User: A phenylalanine sits on a helix in the binding site of my target, ribosome-binding factor A from an Anaerolineae bacterium.

The target sequence is: MSTRRQLRVAELLQRELAQMVTFELRDPRLALVTITRARVSPDLRYANIYFTTLGDQTETAEAVEALTSATSFMRRELGKRTDLRYVPDLSFHLDEGLVESRRINELLDALVIDDDDDAALAEDDDQDSTVDEE

The starting 92-residue minibinder is: SKKETIKELEKATNILVKLIEKFKKAKDEKEELSIKMMEALTYVKGAFLQLGAPEQGELVYNYAEEAINGEDDEALDTVAWHFESVVKKLNQ

Here is the predicted structure of the unmutated complex.
């Protein structure tokens, strides 16, 4: 029962926050950030908002600071744009499911392919299919 | 390679920004310019996929397509600003 409502609210949050973060906040620290999913508590009071980034660790820390600083603004905008009775409290988290999957794929590729040419062609430059770290 | 993909993204972004400026001013050639802009956006989406950010590529492609179809000049300015910001950050 609450599972359907949680999923609908999570979808709504992901769409609205993705647009805000990418196109509306206009904060250079967020240029490489994409909101990918949300999970909402059963009582609809709290939401974990997940993001990916093309930035490195330093740039990711800056992005977290920017998201945290913009939380009150984003909650007010959600209240204006949605019919939610209560806008959940937002917490922002790196989407480690995607990050872990990319790292696992890179490790598996290294095992299969053998690392002999990575640095010249792939690594600094590449990786495909997977994607992350950077 | 990642460096090559970033350079292609920068090139496609520069083309797209110029096309946006022409599109906003055009009276008679908007359809032709729309086709060229959608081609540039397809390359941008592919570059994001190669960089490992397919969700970002989809998001920006869809936003830009809506801006083009709606002839929404403010949204087109936002597209240009966003892509320039991404390229600038990736080249740091």
């Amino acid at each position: 029962m609450s599972t359907r409502r949680q999923l609908r609210v999570a979808e709504l949050l992901q769409r609205e926050l993705a647009q805000m973060v990418t196109f509306e906040l206009r904060d250079p620290r967020l240029a490489l950030v994409t909101i990918t999913r949300a999970r909402v508590s059963p009582d609809l009071r709290y939401a974990n908002i997940y993001f990916t980034t093309l930035g490195d660790q330093t740039e990711t820390a800056e992005a977290v600071e920017a998201l945290t600083s913009a939380t009150s603004f984003m909650r007010r905008e959600l209240g204006k744009r949605t019919d939610l009775r209560y806008v959940p409290d937002l917490s922002f988290h790196l989407d480690e499911g995607l990050v872990e999957s990319r790292r696992i794929n890179e490790l598996l590729d290294a095992l299969v392919i053998d690392d002999d040419d990575d640095a010249a062609l792939a690594e600094d430059d590449d990786q495909d299919s997977t994607v992350d770290e950077e | 390679s990642k460096k090559e993909t970033i350079k292609e993204l920068e090139k496609a972004t520069n083309i797209l920004v110029k096309l946006i400026e022409k599109f906003k001013k055009a009276k008679d050639e908007k359809e032709e310019l729309s086709i060229k802009m959608m081609e540039a956006l397809t390359y941008v989406k592919g570059a994001f996929l190669q960089l490992g950010a397919p969700e970002q590529g989809e998001l920006v492609y869809n936003y830009a397509e809506e801006a083009i179809n709606g002839e929404d000049d403010e949204a087109l300015d936002t597209v240009a600003w966003h892509f320039e910001s991404v390229v600038k950050k990736l080249n740091q």

Expert: Every structure and outcome here is computed, and none is measured. Each variant mutates the binder and is compared with the best design so far, initially your starting sequence.

User: Which direction does binding move with p.Ala53Leu and p.Glu55Ile?

Expert: Downward, by prediction. Loop residue Leu53 adds target Leu32 to its Leu54 contact, and Ile55 on helix 3 reaches target Thr34 as well as Thr36. However, the binder shifts and its Phe48 leaves target Leu54, so the added bulk may fit poorly.

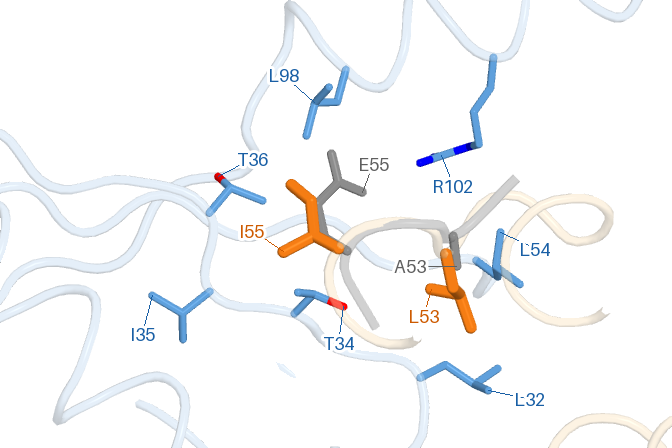
Mutations p.Ala53Leu and p.Glu55Ile near target Leu32, Thr34, Thr36 and Leu54, with old side chains gray, new ones orange and target residues blue. Dashes in these pictures mark polar contacts in a single prediction; only those that persist from model to model count as bonds in the text.

User: For p.Glu55Ala, what is the direction of any change?

Expert: Upward: predicted binding improves, and the mutation is kept. Glutamate lies against target Thr36, whereas alanine only grazes Thr34 and Thr36. Removing a charge with no partner may let the binder settle better.

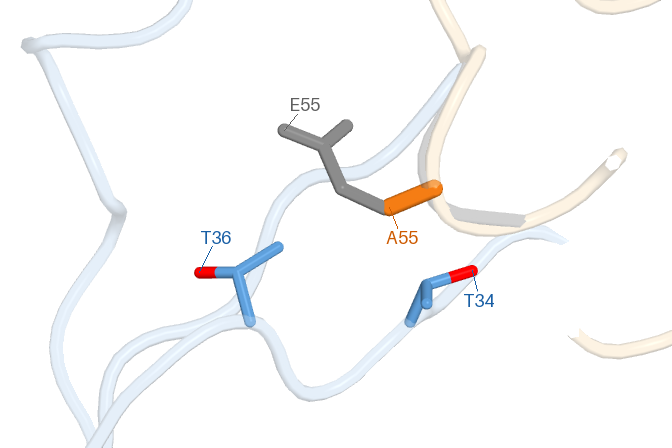
Mutation p.Glu55Ala beside target Thr34 and Thr36, with the old binder overlaid on the new pose.

User: Does p.Leu59Ile leave the target bound more firmly?

Expert: No, far less firmly in the model. This helix 3 leucine nestles against target Ala18, Thr22 and Phe23. Isoleucine trades Thr22 for Thr34 as the binder moves, suggesting that branching near the backbone suits this spot badly.

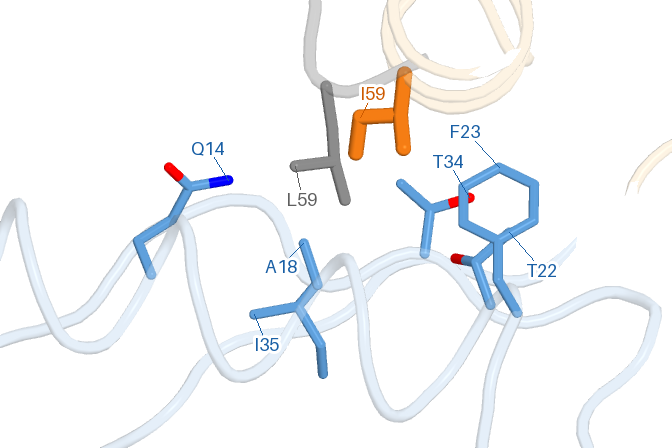
Mutation p.Leu59Ile among target Ala18, Thr22, Phe23 and Thr34.

User: Would p.Gly52Lys with p.Trp81Leu be an upgrade?

Expert: No, a predicted downgrade. The loop glycine brushes target Arg102, while lysine finds no lasting partner. On helix 4, leucine loses most of tryptophan's contact with target Arg26. Either the loop's flexibility or the broad ring could be missed.

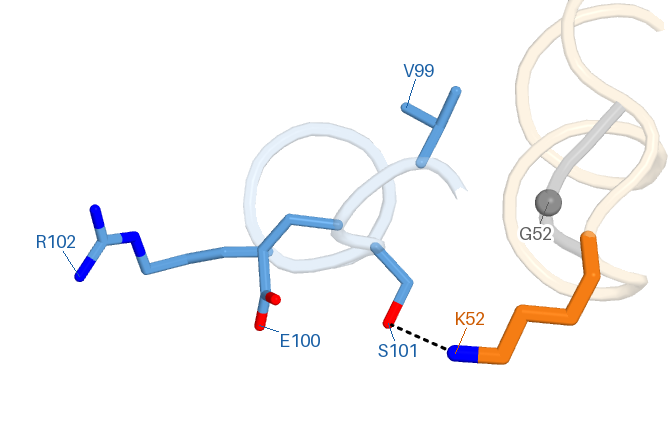
Mutation p.Gly52Lys near target Arg102.

User: Does the binder bind better with p.Glu8Asp?

Expert: No, it is predicted to bind worse. Neither residue at this helix 1 position steadily touches the target, so contacts do not explain it. Aspartate's lower helix propensity might.

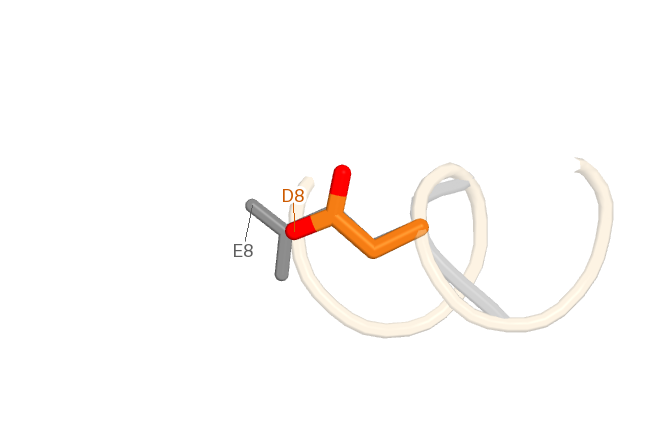
Mutation p.Glu8Asp in overlaid binders, with no target residue close enough to draw.

User: Which way does binding move with p.Leu51Gln?

Expert: Sharply downward, by prediction. Leucine on helix 2 only skims target Leu54, and the variant cannot be placed reliably, leaving its contacts unknown. A polar group here may disturb the binder's own packing.

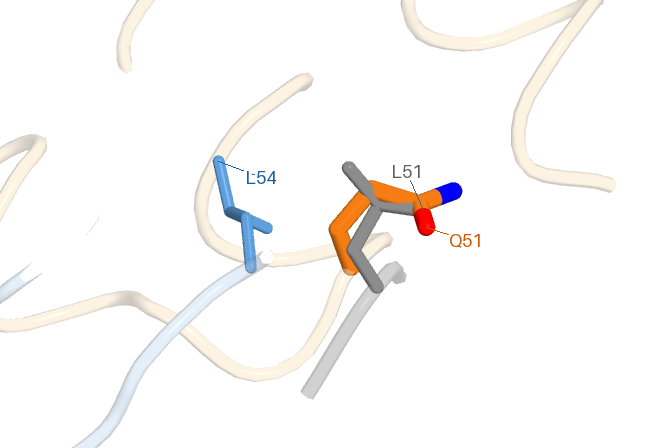
Mutation p.Leu51Gln near target Leu54.

User: What change, if any, comes with p.Thr78Leu?

Expert: Predicted binding improves, and the mutation carries forward. Threonine on helix 4 touches target Phe23 and hydrogen-bonds to Arg26. Leucine rests against both, so nonpolar packing seems worth more here than that bond.

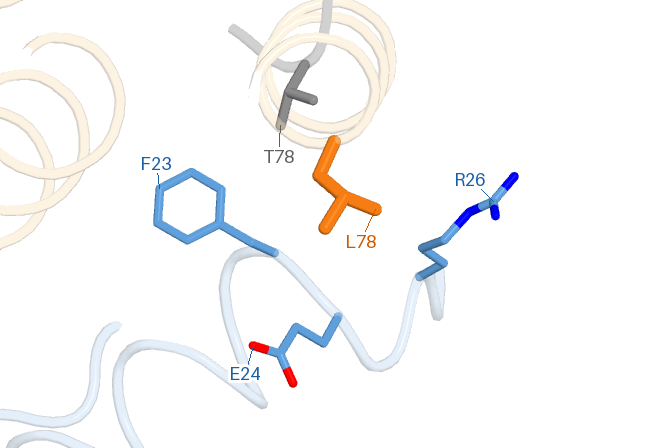
Mutation p.Thr78Leu beside target Phe23 and Arg26.

User: Is the target held more firmly with p.Ala40Thr and p.Phe83Leu?

Expert: Yes, more firmly in the model, and both are kept. Neither position, on helices 2 and 4 respectively, steadily contacts the target before or after. Elsewhere, binder Gln56 switches its hydrogen bond from the backbone of target Ala31 to Thr34, and binder His82 gains contact with Ala31. Internal repacking is plausible, but neither mutation can be credited alone.

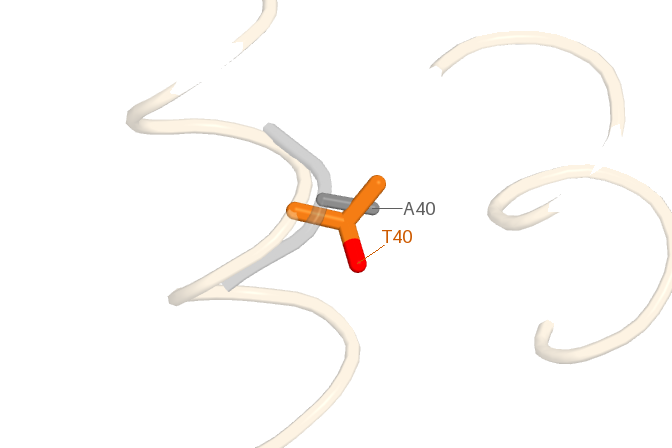
Mutation p.Ala40Thr, with no target residue near enough to show.

User: Suppose someone swaps in p.Val60Arg. Is that an upgrade?

Expert: No, a large predicted downgrade. Valine on helix 3 sits against target Phe23. Arginine keeps that contact, adds Thr22 and hydrogen-bonds to Thr34, but the binder shifts. Accommodating a long, charged side chain probably costs more than those contacts repay.

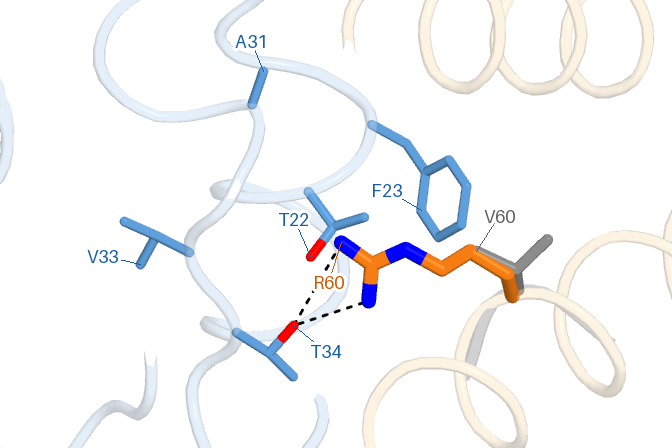
Mutation p.Val60Arg in overlaid binders, near target Thr22, Phe23 and Thr34.

User: Is binding better with p.Tyr63Met?

Expert: No, the prediction is worse. Tyrosine on helix 3 spans target Gln19 and Phe23, while methionine reaches only Phe23. A flat ring may cover this patch better than a flexible chain.

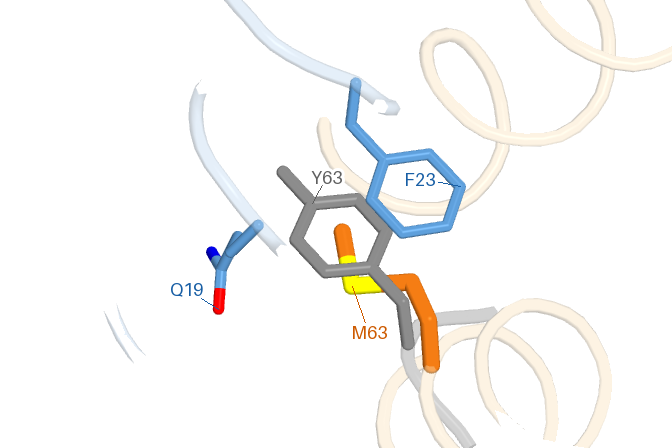
Mutation p.Tyr63Met beside target Gln19 and Phe23.

User: Where does binding go with p.Phe48Trp and p.Leu90Asn?

Expert: Far downward, as modelled. Tryptophan on helix 2 presses on target Leu54, which phenylalanine only grazes, but binder Ala53 loses that contact. On helix 4, asparagine gives up most of leucine's packing against target Leu32. Crowding, lost nonpolar contact or both could be responsible.

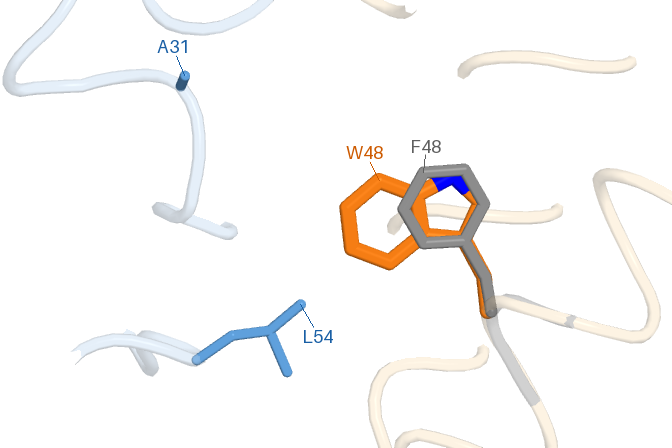
Mutation p.Phe48Trp in overlaid binders, near target Ala31 and Leu54.

User: For p.Lys2Arg, is there a change in either direction?

Expert: Predicted binding stays about the same, so lysine remains. It has no stable target contact from helix 1, and arginine, with the same charge, merely brushes target Leu54.

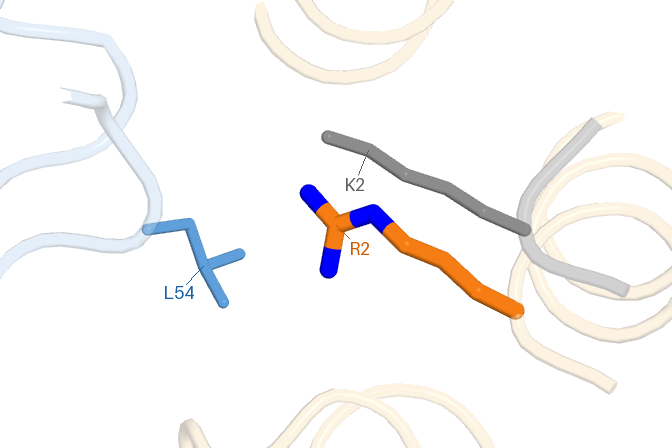
Mutation p.Lys2Arg near target Leu54.

User: Do p.Val79Ile and p.His82Lys give a firmer hold?

Expert: No, a much weaker one is predicted. On helix 4, either residue at position 79 only skims target Phe23. Histidine hydrogen-bonds to the backbone of target Thr22, whereas lysine bonds to that of Ala31. Binder Gln56 also loses its bond to target Thr34, and binder Leu78 leaves Phe23, suggesting a wider disruption.

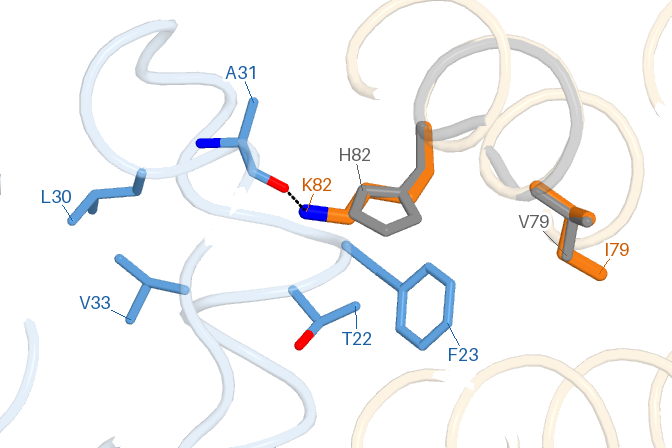
Mutations p.Val79Ile and p.His82Lys in overlaid binders, near target Thr22, Phe23 and Ala31.

User: Would swapping in p.Leu59Phe be an upgrade?

Expert: No, a steep downgrade in the model. The ring adds target Gln19 to leucine's contacts, but the binder moves and its Val60 loses target Phe23. Together with the isoleucine result, this suggests that leucine's particular shape matters.

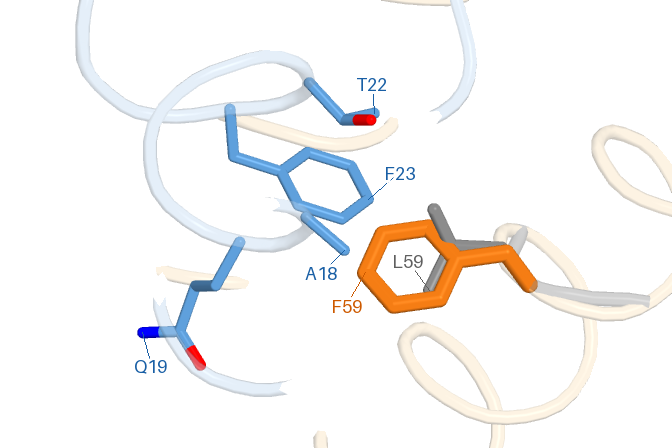
Mutation p.Leu59Phe in overlaid binders, among target Ala18, Gln19, Thr22 and Phe23.

User: Does it bind better with p.Ala53Tyr and p.Ser85His?

Expert: No, far worse, by prediction. Tyrosine extends alanine's contact with target Leu54 to Thr52 and Thr53, while binder Gln56 loses its packing against target Thr34. Position 85 on helix 4 grazes target Ala31 either way. Bulk in the loop may displace the binder, though its effect is not isolated.

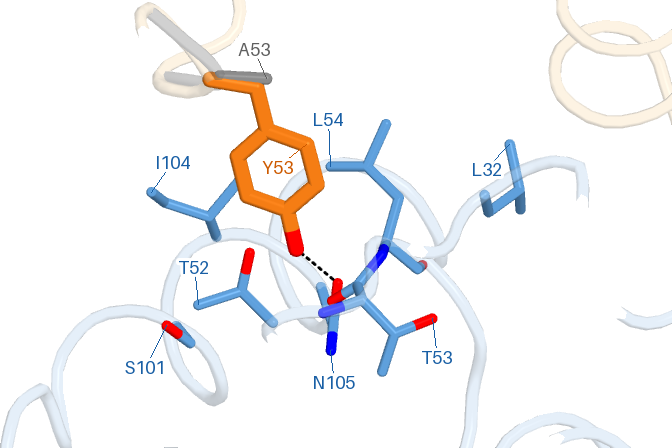
Mutation p.Ala53Tyr in overlaid binders, near target Thr52, Thr53 and Leu54.

User: Which direction does binding take with p.His82Lys and p.Ser85Val?

Expert: Downward, as computed. Valine, like serine, hardly meets target Ala31. Lysine again moves the backbone hydrogen bond from target Thr22 to Ala31. Both lysine variants lose ground, which points to a preference for histidine, although each carries a second mutation.

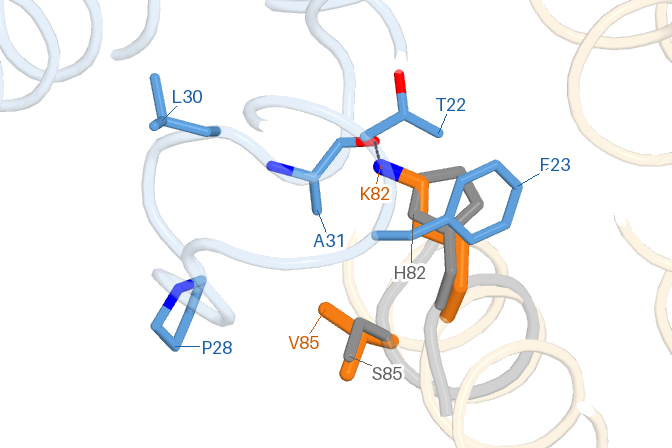
Mutations p.His82Lys and p.Ser85Val near target Thr22, Phe23 and Ala31.

User: How, if at all, does binding change with p.Ala53Asp and p.Leu78Tyr?

Expert: Predicted binding deteriorates greatly. Aspartate keeps alanine's contact with target Leu54 and adds a hydrogen bond to Thr34. Tyrosine reaches beyond leucine's partner, target Phe23, to Glu24 and Arg26. These gains do not explain the loss, though a charge beside Leu54 could be costly.

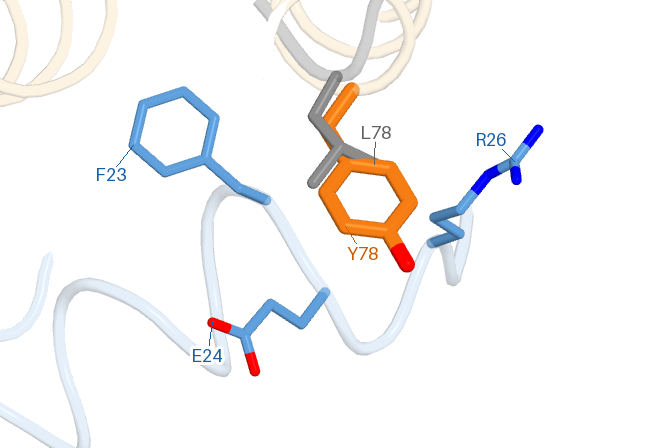
Mutation p.Leu78Tyr beside target Phe23, Glu24 and Arg26.

User: Is the target bound more firmly with p.Val17Ile and p.Tyr63Arg?

Expert: No, less firmly in the prediction. Position 17 on helix 1 has no steady target contact with either residue. Arginine, like methionine, keeps target Phe23 but loses Gln19, consistent with a preference for tyrosine.

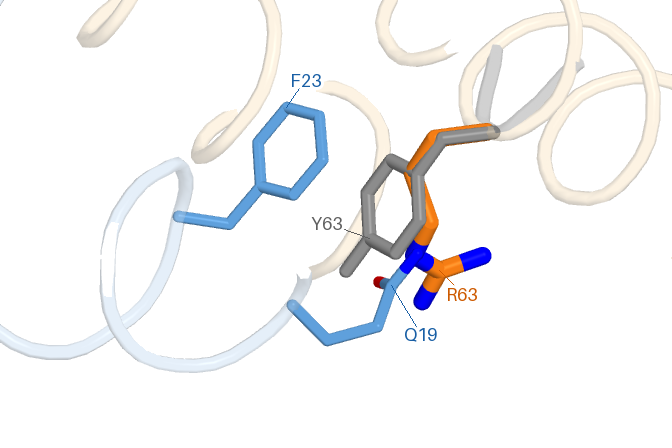
Mutation p.Tyr63Arg in overlaid binders, beside target Gln19 and Phe23.

User: Which design is best overall?

Expert: The one carrying p.Ala40Thr, p.Glu55Ala, p.Thr78Leu and p.Phe83Leu. It is predicted to bind far better than the start, and its interface is modelled with confidence.

Its sequence is: SKKETIKELEKATNILVKLIEKFKKAKDEKEELSIKMMETLTYVKGAFLQLGAPAQGELVYNYAEEAINGEDDEALDLVAWHLESVVKKLNQ

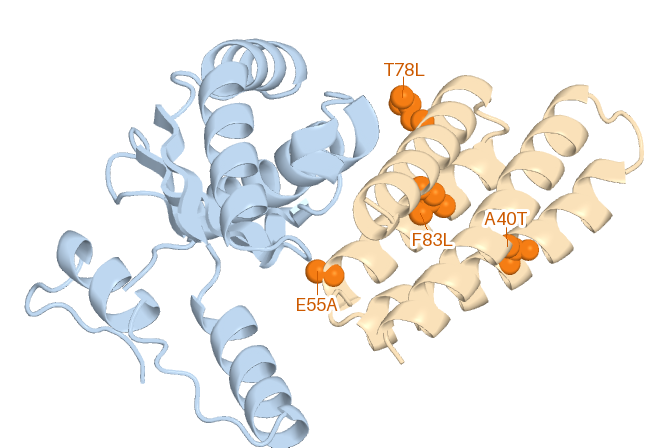
The final complex, with the target pale blue, the binder pale orange and side chains that differ from the start as orange spheres.

User: What does this target want from a binder?

Expert: The predictions favor a snug, largely nonpolar surround for target Phe23, built from binder Leu59, Val60, Tyr63 and Leu78. Beside it, they favor binder His82 hydrogen-bonding to the backbone of target Thr22, and binder Gln56 bonding to target Thr34.

Around that center, binder Trp81 meets target Arg26, binder Val86 meets target Ala31, and binder Lys89 and Leu90 cover target Leu32. Within the binder, the predictions also favor small alanines at 53 and 55, leucine at 51, glutamate over aspartate at 8, and Thr40 together with Leu83.

They disfavor reshaping binder Leu59, putting arginine at 60 or glutamine at 51, and removing the ring at 63. Paired mutations argue less directly against bulk or charge at 53, lysine at 82 and a polar residue at 90. Extra contacts alone are a poor guide, since several variants gain them and are predicted to bind far worse.